Mutating an antibody Fv against the MgtE intracellular domain

The target is the magnesium transporter MgtE intracellular domain-containing protein from a Bacilli bacterium.

Target sequence: MDIKKIIPFLDDESLNLLVDKALEGKISESELVYALPFLSQEHITKVYQAIVEKRITFKIEVLLPFMSEALVEDLYSKVINKETDIIDEAVILPFLKPDKIKSMFINYINKL

Starting Fv, with heavy chain (HC) and light chain (LC) each numbered sequentially: VH: EVQLQESGAELMKPGASVKISCKATGYTDTDGYTEWIKQRPGHSLEWIGEIKISEGKTYYNEKVKGKVTFTADASSNTAYMQLSSLTSEDSAVYYCAREDGIFEYWGQGTTLTVSS VL: DIELTQSPATLSVTPGDSVSLSCRASQSVKKALHWYQQKSHESPRLLIKYVGMKISGIPSRFSGSGSGTDFTLSINSVETEDFGVYFCQQTLIDPYTFGGGTKLDIK

Backbone model:
Amino acid sequence: MDIKKIIPFLDDESLNLLVDKALEGKISESELVYALPFLSQEHITKVYQAIVEKRITFKIEVLLPFMSEALVEDLYSKVINKETDIIDEAVILPFLKPDKIKSMFINYINKL
Amino acid sequence: EVQLQESGAELMKPGASVKISCKATGYTDTDGYTEWIKQRPGHSLEWIGEIKISEGKTYYNEKVKGKVTFTADASSNTAYMQLSSLTSEDSAVYYCAREDGIFEYWGQGTTLTVSS
Amino acid sequence: DIELTQSPATLSVTPGDSVSLSCRASQSVKKALHWYQQKSHESPRLLIKYVGMKISGIPSRFSGSGSGTDFTLSINSVETEDFGVYFCQQTLIDPYTFGGGTKLDIK
């Protein structure tokens, strides 16, 4: 079965199973990329957490276009505070809103 | 570095058949697909279909059924596209591309001219 | 098949101008929308995948936005090397389809 061709037709229960297998390391990065446009924010959050916690080895950059504002902000915060080194902070910046960049900068400079 | 090298330009008569090759070199995902794209002069890009080189599995755009046949040689990482019963409508540049439906790597294009 | 409609068909600008190129899908393609540049006598070049993810080496003046059915490629301060034709592509459902292109010409 070519899973990449089936993904657009999967129901929510089937997508849950796909994500569960991805979290077990049993789905290739290529297969996961094909699924990303169909995944819920709950699914994206689970995959994000697994990558940040190093439970799976997918590149976080692959997820960026599909991440919510909250997740992008969480990732940026972790990188800036040196809680993770999985991605260069400059790669994250295009996905942050200008107002949020400003508020993060103000918080940073005021704590010096 | 991934490179896709297509076979050279072809001048063909109506009714003939032609086979275009696309050889991939460098680090390539053998689990991915080689894509074929047609571009007639002054027209947009048209997806012809794809082949998974490792398995020989093919998918065709419905519009090209009966015109096009994909084959592959996994040992040489080479995909082939054969066009049959050529007409002037087949005159175009044909590209191969990779990977996985998002075309990051492109061949240089093969110009096919079908003239009476 | 998902039809992608690009507008305008041609956009004539002077270097230094900023432009926006539109791509509209006949049905939602979610975020599976990509942008290519094609210069005269060259293969297409992938600029942006998944609406806004810029490919390595693509200048910062390029950006993409949108979702669902309406998408935009923006070029801030056009340079002479940017002239050519721009295509959008969807990869949500087979057959993968391209827009008709927007030609970016020097005024």

All structures and outcomes here are computed predictions, not lab measurements.

The first variant is HC K57H + LC K31Y + LC Y96F. HC Lys57 rests against target Asp2, LC Lys31 hydrogen bonds to the backbone of target Pro65 and lies against Phe66, and LC Tyr96 grazes target Lys5 and Tyr34. This variant is predicted to be a weaker binder than the starting design, which remains the current lead. No reliable pose emerges. Losing the Lys31 hydrogen bond could contribute, but the three mutations can't be separated.

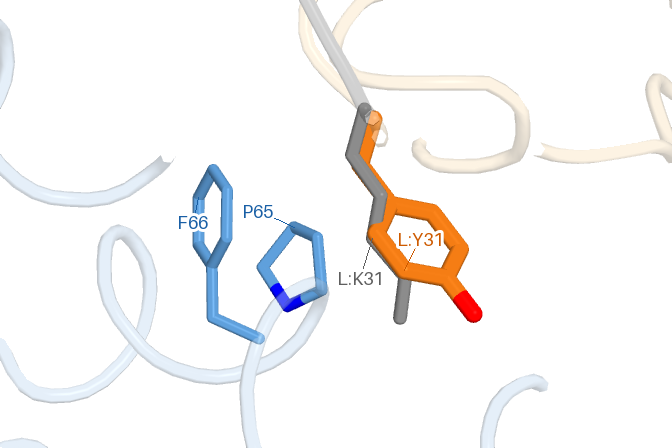
LC K31Y beside target Pro65 and Phe66, with the old side chain gray, the new one orange and target residues blue. Each close-up shows one of several predicted models, with close polar atoms joined by dashes; the text follows the consensus of the predictions, so the two can differ.

LC G52S adds a small polar side chain in CDR-L2, where glycine just brushes target Phe95. There is reason to expect that it makes binding weaker. The complex has no dependable placement, and so faint a contact doesn't explain why.

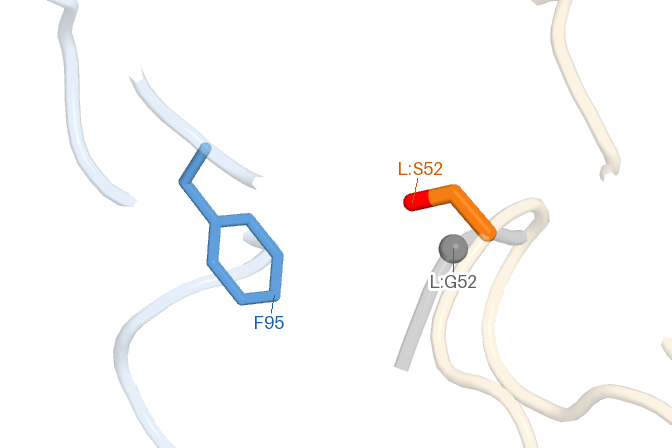
LC G52S near target Phe95.

HC Y33N replaces a CDR-H1 tyrosine that hydrogen bonds to target Asp2. If the binder takes it on, engagement will likely be impaired. The pose is uncertain. Asparagine can hydrogen bond too, but probably lacks the ring's reach and packing surface.

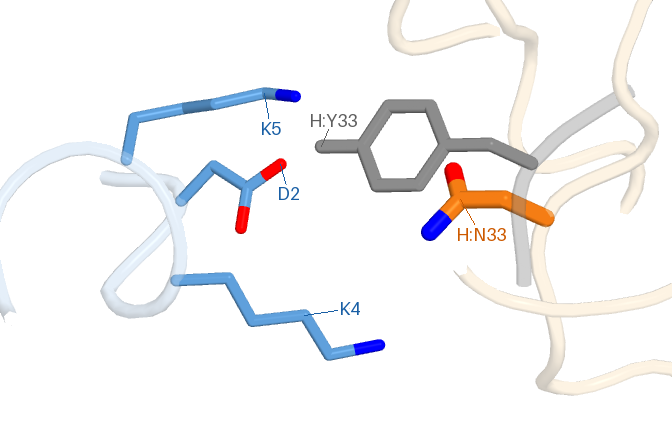
HC Y33N with target Asp2, Lys4 and Lys5.

LC K30M changes a CDR-L1 lysine lying against target Pro37. The variant is predicted to be a weaker binder, with no convincing pose. Methionine keeps a long, flexible side chain, so the missing charge may matter, although the contacts show no partner for it.

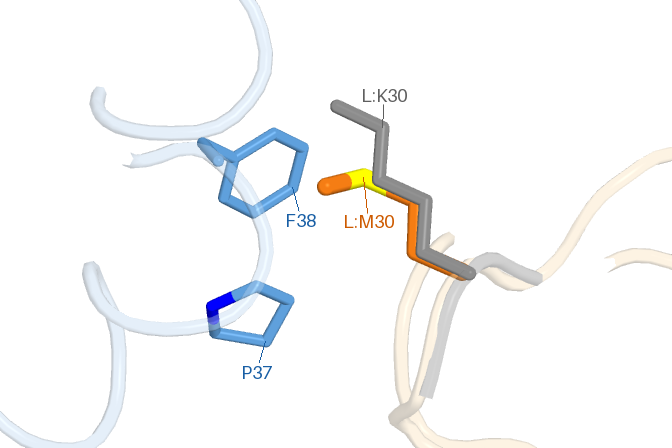
LC K30M, overlaid on the earlier pose, near target Pro37 and Phe38.

LC M53L swaps a CDR-L2 methionine that sits against target Glu61 and Pro65. There is reason to expect much stronger binding, and this becomes the current lead. Leucine touches target Glu61, Val62 and Phe95. Its branched, less flexible side chain plausibly fits this largely nonpolar patch more snugly.

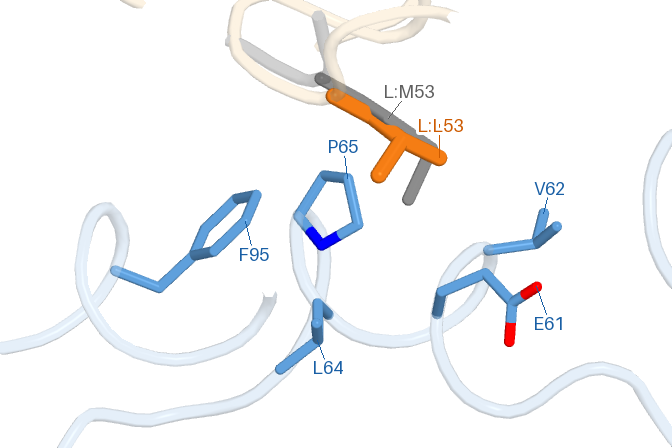
LC M53L among target Glu61, Val62, Leu64, Pro65 and Phe95.

LC G52S is now tried beside Leu53, with the glycine still skimming target Phe95. Engagement will likely be preserved, and the lead is unchanged. Serine lightly touches target Pro65 and Phe95, while HC Asp100 loses its packing and backbone hydrogen bond with target Tyr34. The contrast with the earlier result suggests that this mutation's effect depends on its background.

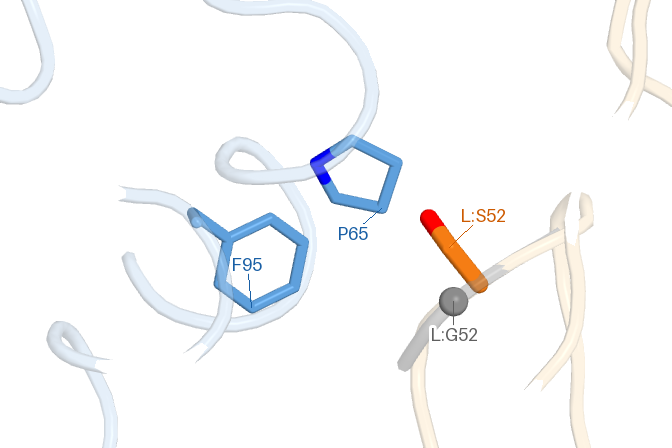
LC G52S near target Pro65 and Phe95.

LC K31G removes the side chain that hydrogen bonds to the target's Pro65 backbone and leans on Phe66. The variant is predicted to be a far weaker binder than the current lead, and has no trustworthy pose. Lysine probably does two jobs here, capping a backbone carbonyl with its amine and covering the ring with its carbon chain. Glycine can do neither.

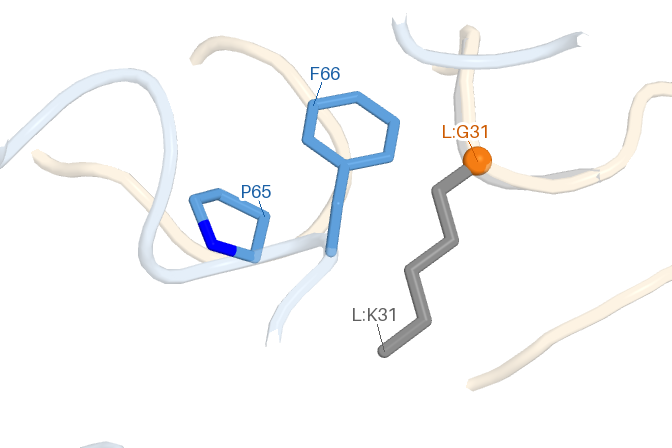
LC K31G, overlaid on the earlier pose, with target Pro65 and Phe66.

HC Y59R alters a CDR-H2 tyrosine that hydrogen bonds to target Asp2 and nestles against both Asp2 and Lys5. There is reason to expect much weaker binding. No clear pose is found. Arginine might seem a natural partner for Asp2, but it gives up the aromatic ring and brings positive charge near Lys5, either of which could hurt.

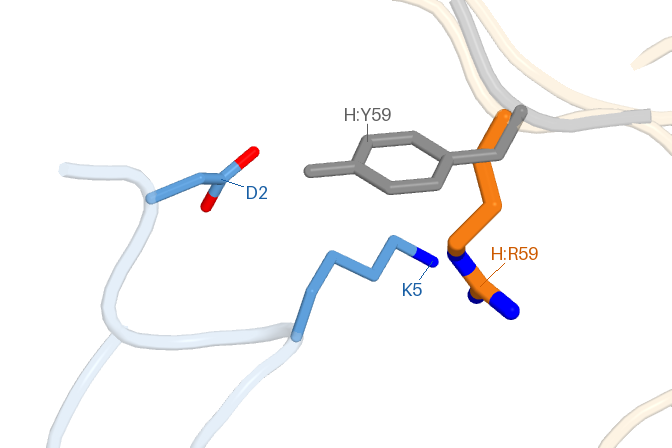
HC Y59R, overlaid on the earlier pose, with target Asp2 and Lys5.

HC D29T changes a CDR-H1 residue with no consistent target contact. Engagement will likely be preserved, and the mutation isn't kept. Threonine finds no partner either, and HC Tyr59 loses its packing against target Asp2 without apparent cost.

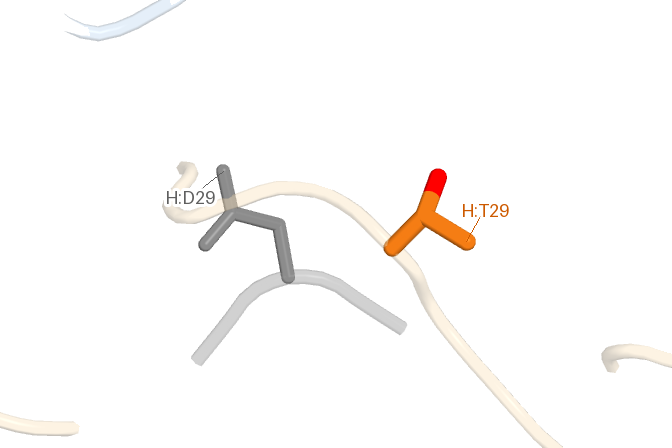
HC D29T, with the old binder overlaid on the new pose and no target residue close enough to draw.

Next is HC Y59F + LC L92P + LC D94S. HC Tyr59 contacts target Asp2 and Lys5, while in CDR-L3 Leu92 covers target Pro37 and Phe38 and Asp94 forms a salt bridge with target Lys5. The variant is predicted to be a far weaker binder, without a credible pose. It drops a hydroxyl, removes a charge and constrains the loop with proline all at once, so no single mutation can be blamed.

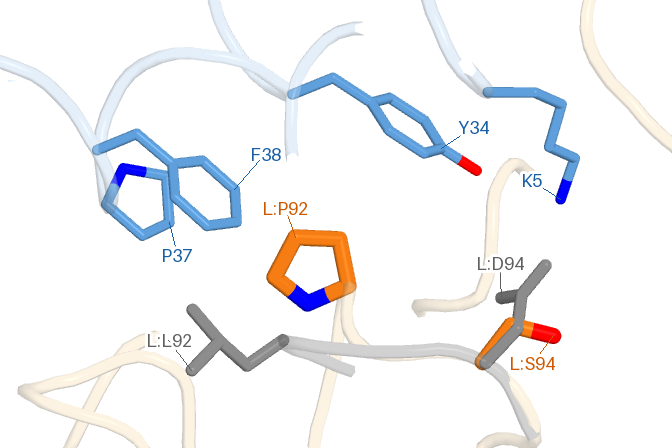
LC L92P + LC D94S, overlaid on the earlier pose, with target Lys5, Tyr34, Pro37 and Phe38.

HC Y59D puts an acid in place of the tyrosine contacting target Asp2 and Lys5. There is reason to expect much weaker binding, again with an unresolved pose. Aspartate is short and may repel Asp2. Since both charges fare badly here, the lost aromatic surface is a plausible common cause.

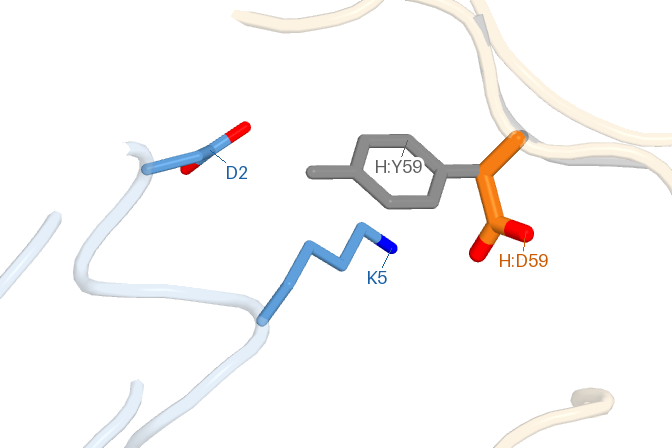
HC Y59D, overlaid on the earlier pose, with target Asp2 and Lys5.

LC I93L rearranges a CDR-L3 side chain that only grazes target Pro8. Engagement will likely be enhanced, making this the current lead. Leucine now sits firmly against Pro8, presumably because branching farther from the backbone puts more of its bulk within reach of the proline ring.

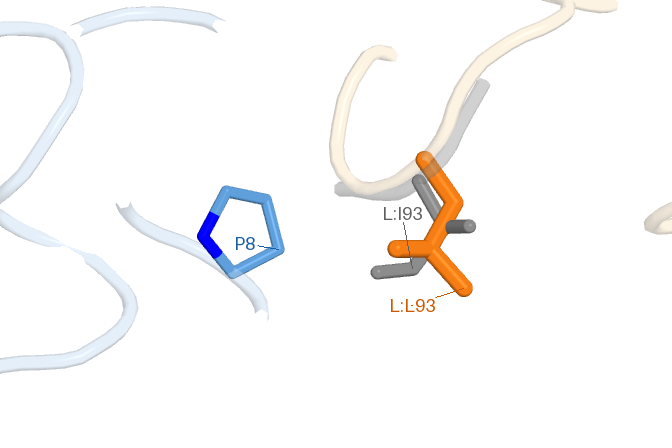
LC I93L beside target Pro8.

LC G52A + LC L53M + LC I55L reworks CDR-L2. Gly52 skims target Phe95, Leu53 contacts target Glu61, Val62, Pro65 and Phe95, and Ile55 has no lasting contact. The variant is predicted to be a weaker binder. Ala52 still only brushes Phe95, Leu55 stays clear, and Met53 keeps the other contacts but loses Val62. That fits the earlier preference for leucine at 53, though the accompanying mutations may contribute.

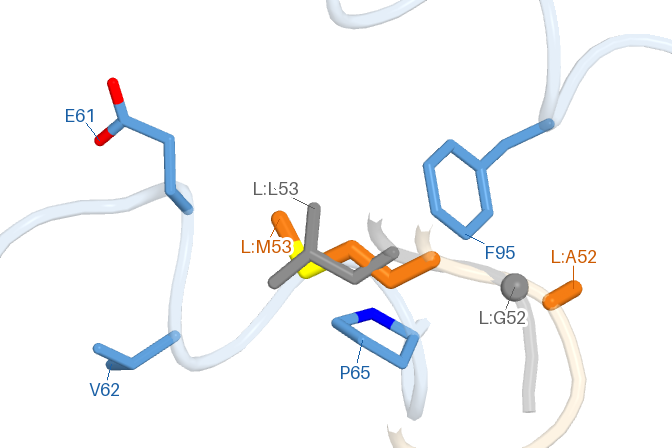
LC L53M + LC G52A with target Glu61, Val62, Pro65 and Phe95.

HC T30K + HC I102Y + HC E104D changes one CDR-H1 and two CDR-H3 residues, none in steady contact with the target. There is reason to expect stronger binding, and all three enter the current lead. Tyr102 reaches target Val62, while Lys30 and Asp104 make no regular contact and HC Asp100 loses its hydrogen bond to target Ser30. Extra nonpolar packing by the tyrosine is an appealing explanation, but it is never tested alone.

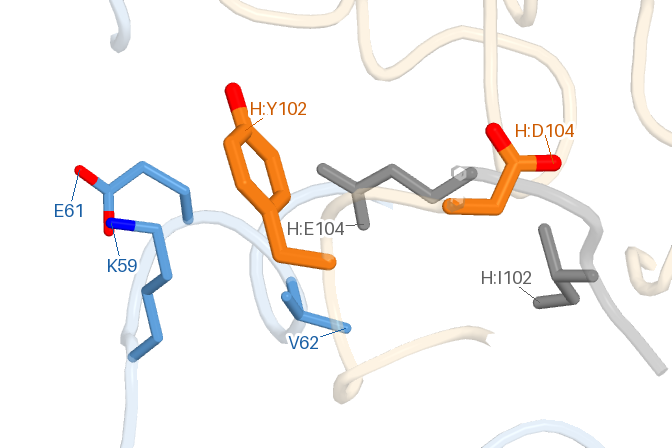
HC I102Y + HC E104D, with the old binder overlaid on the new pose, near target Lys59, Glu61 and Val62.

LC G52S returns on this background, where glycine again lies at the edge of target Phe95. Engagement will likely be preserved, so glycine stays. Serine makes only glancing contact with target Pro65 and Phe95, apparently too little to offer a gain.

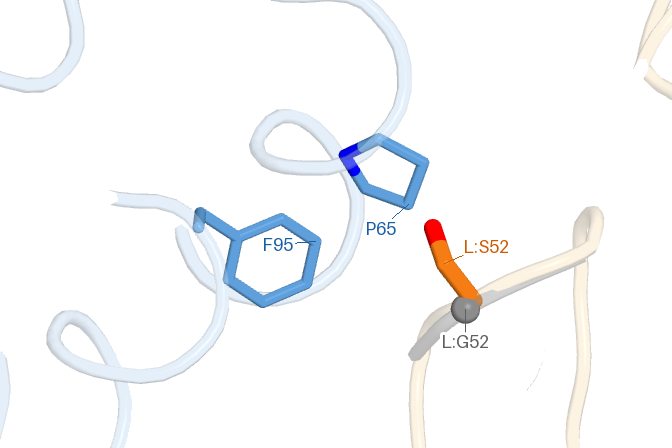
LC G52S beside target Pro65 and Phe95.

LC L92V shortens the side chain resting on target Phe38. The variant is predicted to be about as effective a binder as the current lead, which stands. Valine still reaches Phe38, suggesting that a smaller branched hydrophobe is enough.

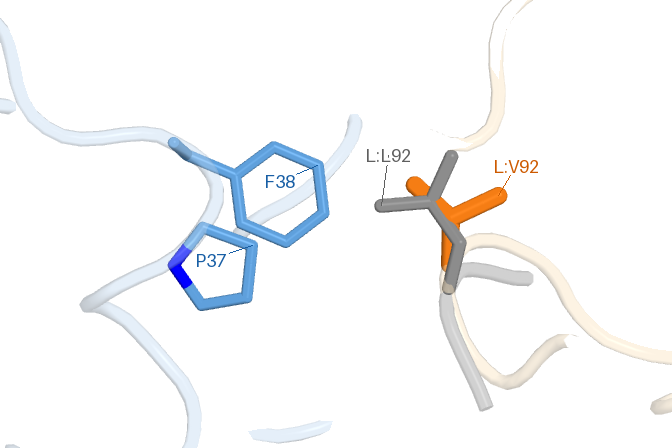
LC L92V with target Pro37 and Phe38.

Next comes HC T34S + HC E99W + LC L92V. HC Thr34 has no stable contact, HC Glu99 forms a salt bridge with target Lys4, and LC Leu92 lies on target Phe38. There is reason to expect binding that is neither stronger nor weaker, and the lead stays. Ser34 remains out of contact, Trp99 grazes target Tyr34, and Val92 keeps Phe38. Elsewhere, HC Asp100 gains packing on target Tyr34 and LC Leu93 on target Phe9, while LC Leu53 loses target Val62. Either the salt bridge is dispensable or the new packing offsets its loss.

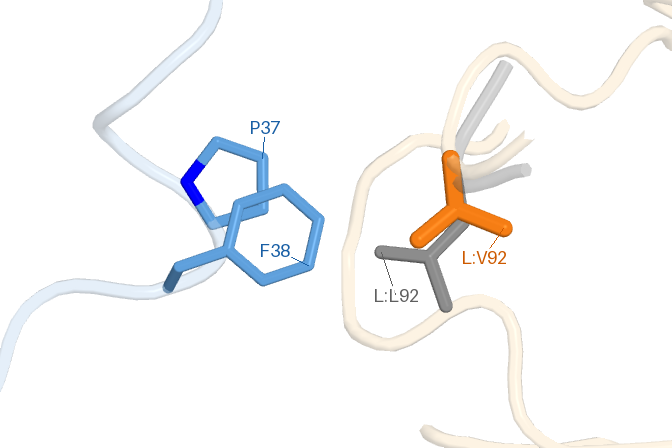
LC L92V near target Pro37 and Phe38.

In HC Y33F + HC Y59W + LC L92I, both tyrosines being replaced hydrogen bond to target Asp2. HC Tyr33 also lies against target Lys4, HC Tyr59 against target Asp2 and Lys5, and LC Leu92 against target Phe38. Engagement will likely be preserved, leaving the lead unchanged. HC Phe33 contacts target Lys4 and Tyr34, HC Trp59 covers Asp2 and Lys5, and LC Ile92 keeps Phe38. HC Lys52 and Lys57 gain salt bridges to Asp2, although HC Glu55 brings a like charge close to it. The rings may matter more than the hydroxyls, at least when other residues can pair with Asp2.

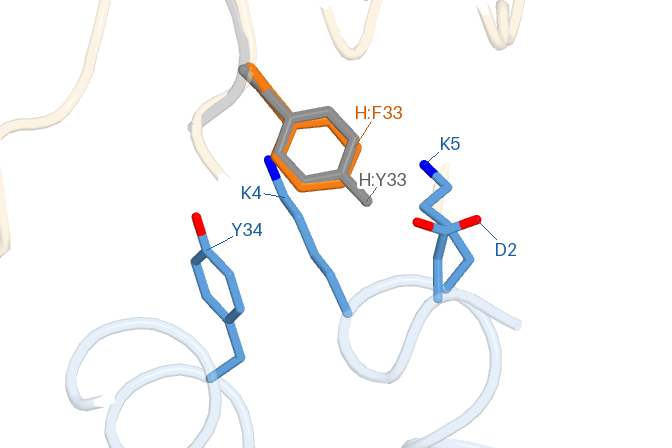
HC Y33F with target Asp2, Lys4, Lys5 and Tyr34.

The best design overall carries HC T30K + HC I102Y + HC E104D + LC M53L + LC I93L. It is predicted to bind far better than the starting Fv, with a confidently modelled interface.

Final sequence: VH: EVQLQESGAELMKPGASVKISCKATGYTDKDGYTEWIKQRPGHSLEWIGEIKISEGKTYYNEKVKGKVTFTADASSNTAYMQLSSLTSEDSAVYYCAREDGYFDYWGQGTTLTVSS VL: DIELTQSPATLSVTPGDSVSLSCRASQSVKKALHWYQQKSHESPRLLIKYVGLKISGIPSRFSGSGSGTDFTLSINSVETEDFGVYFCQQTLLDPYTFGGGTKLDIK

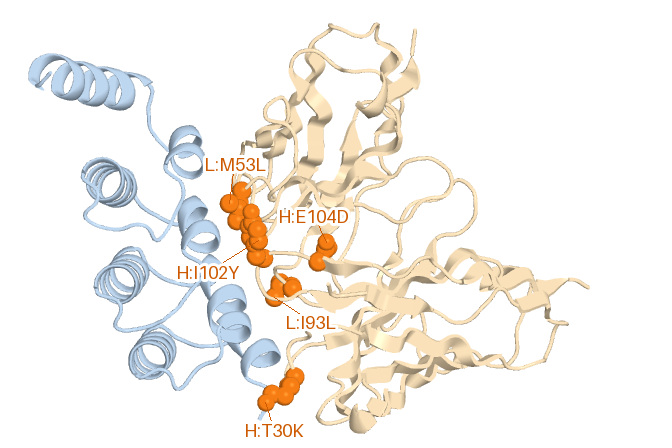
The whole final complex, with the target pale blue, the binder pale orange and side chains that differ from the start as orange spheres.

On the target's nonpolar surface, the predictions favor well-fitted hydrophobic side chains. Leucine is preferred at LC 53, against target Glu61, Val62 and Pro65, and at LC 93, against target Pro8. LC 92 accepts leucine, valine or isoleucine on target Phe38. LC Tyr50, never mutated, spans target Val33, Val62, Pro65 and Phe66, and HC Tyr102 joins it at Val62. Lysine is favored at LC 30, by target Pro37 and Phe38, and at LC 31, by the target's Pro65 backbone and Phe66.

At the target's charged N-terminus, the predictions favor aromatic rings at HC 33 and HC 59, around Asp2, Lys4 and Lys5. HC Glu50 and LC Asp94 pair with target Lys5, though neither is tested alone, while HC Glu99 pairs with target Lys4 and appears replaceable. HC Asp29 hydrogen bonds to target Ser30 in the final model, but could be swapped in an earlier lead.

The predictions argue against a charged residue at HC 59, asparagine at HC 33, glycine at LC 31 and methionine at LC 30 or LC 53, and they show no benefit from enlarging LC Gly52.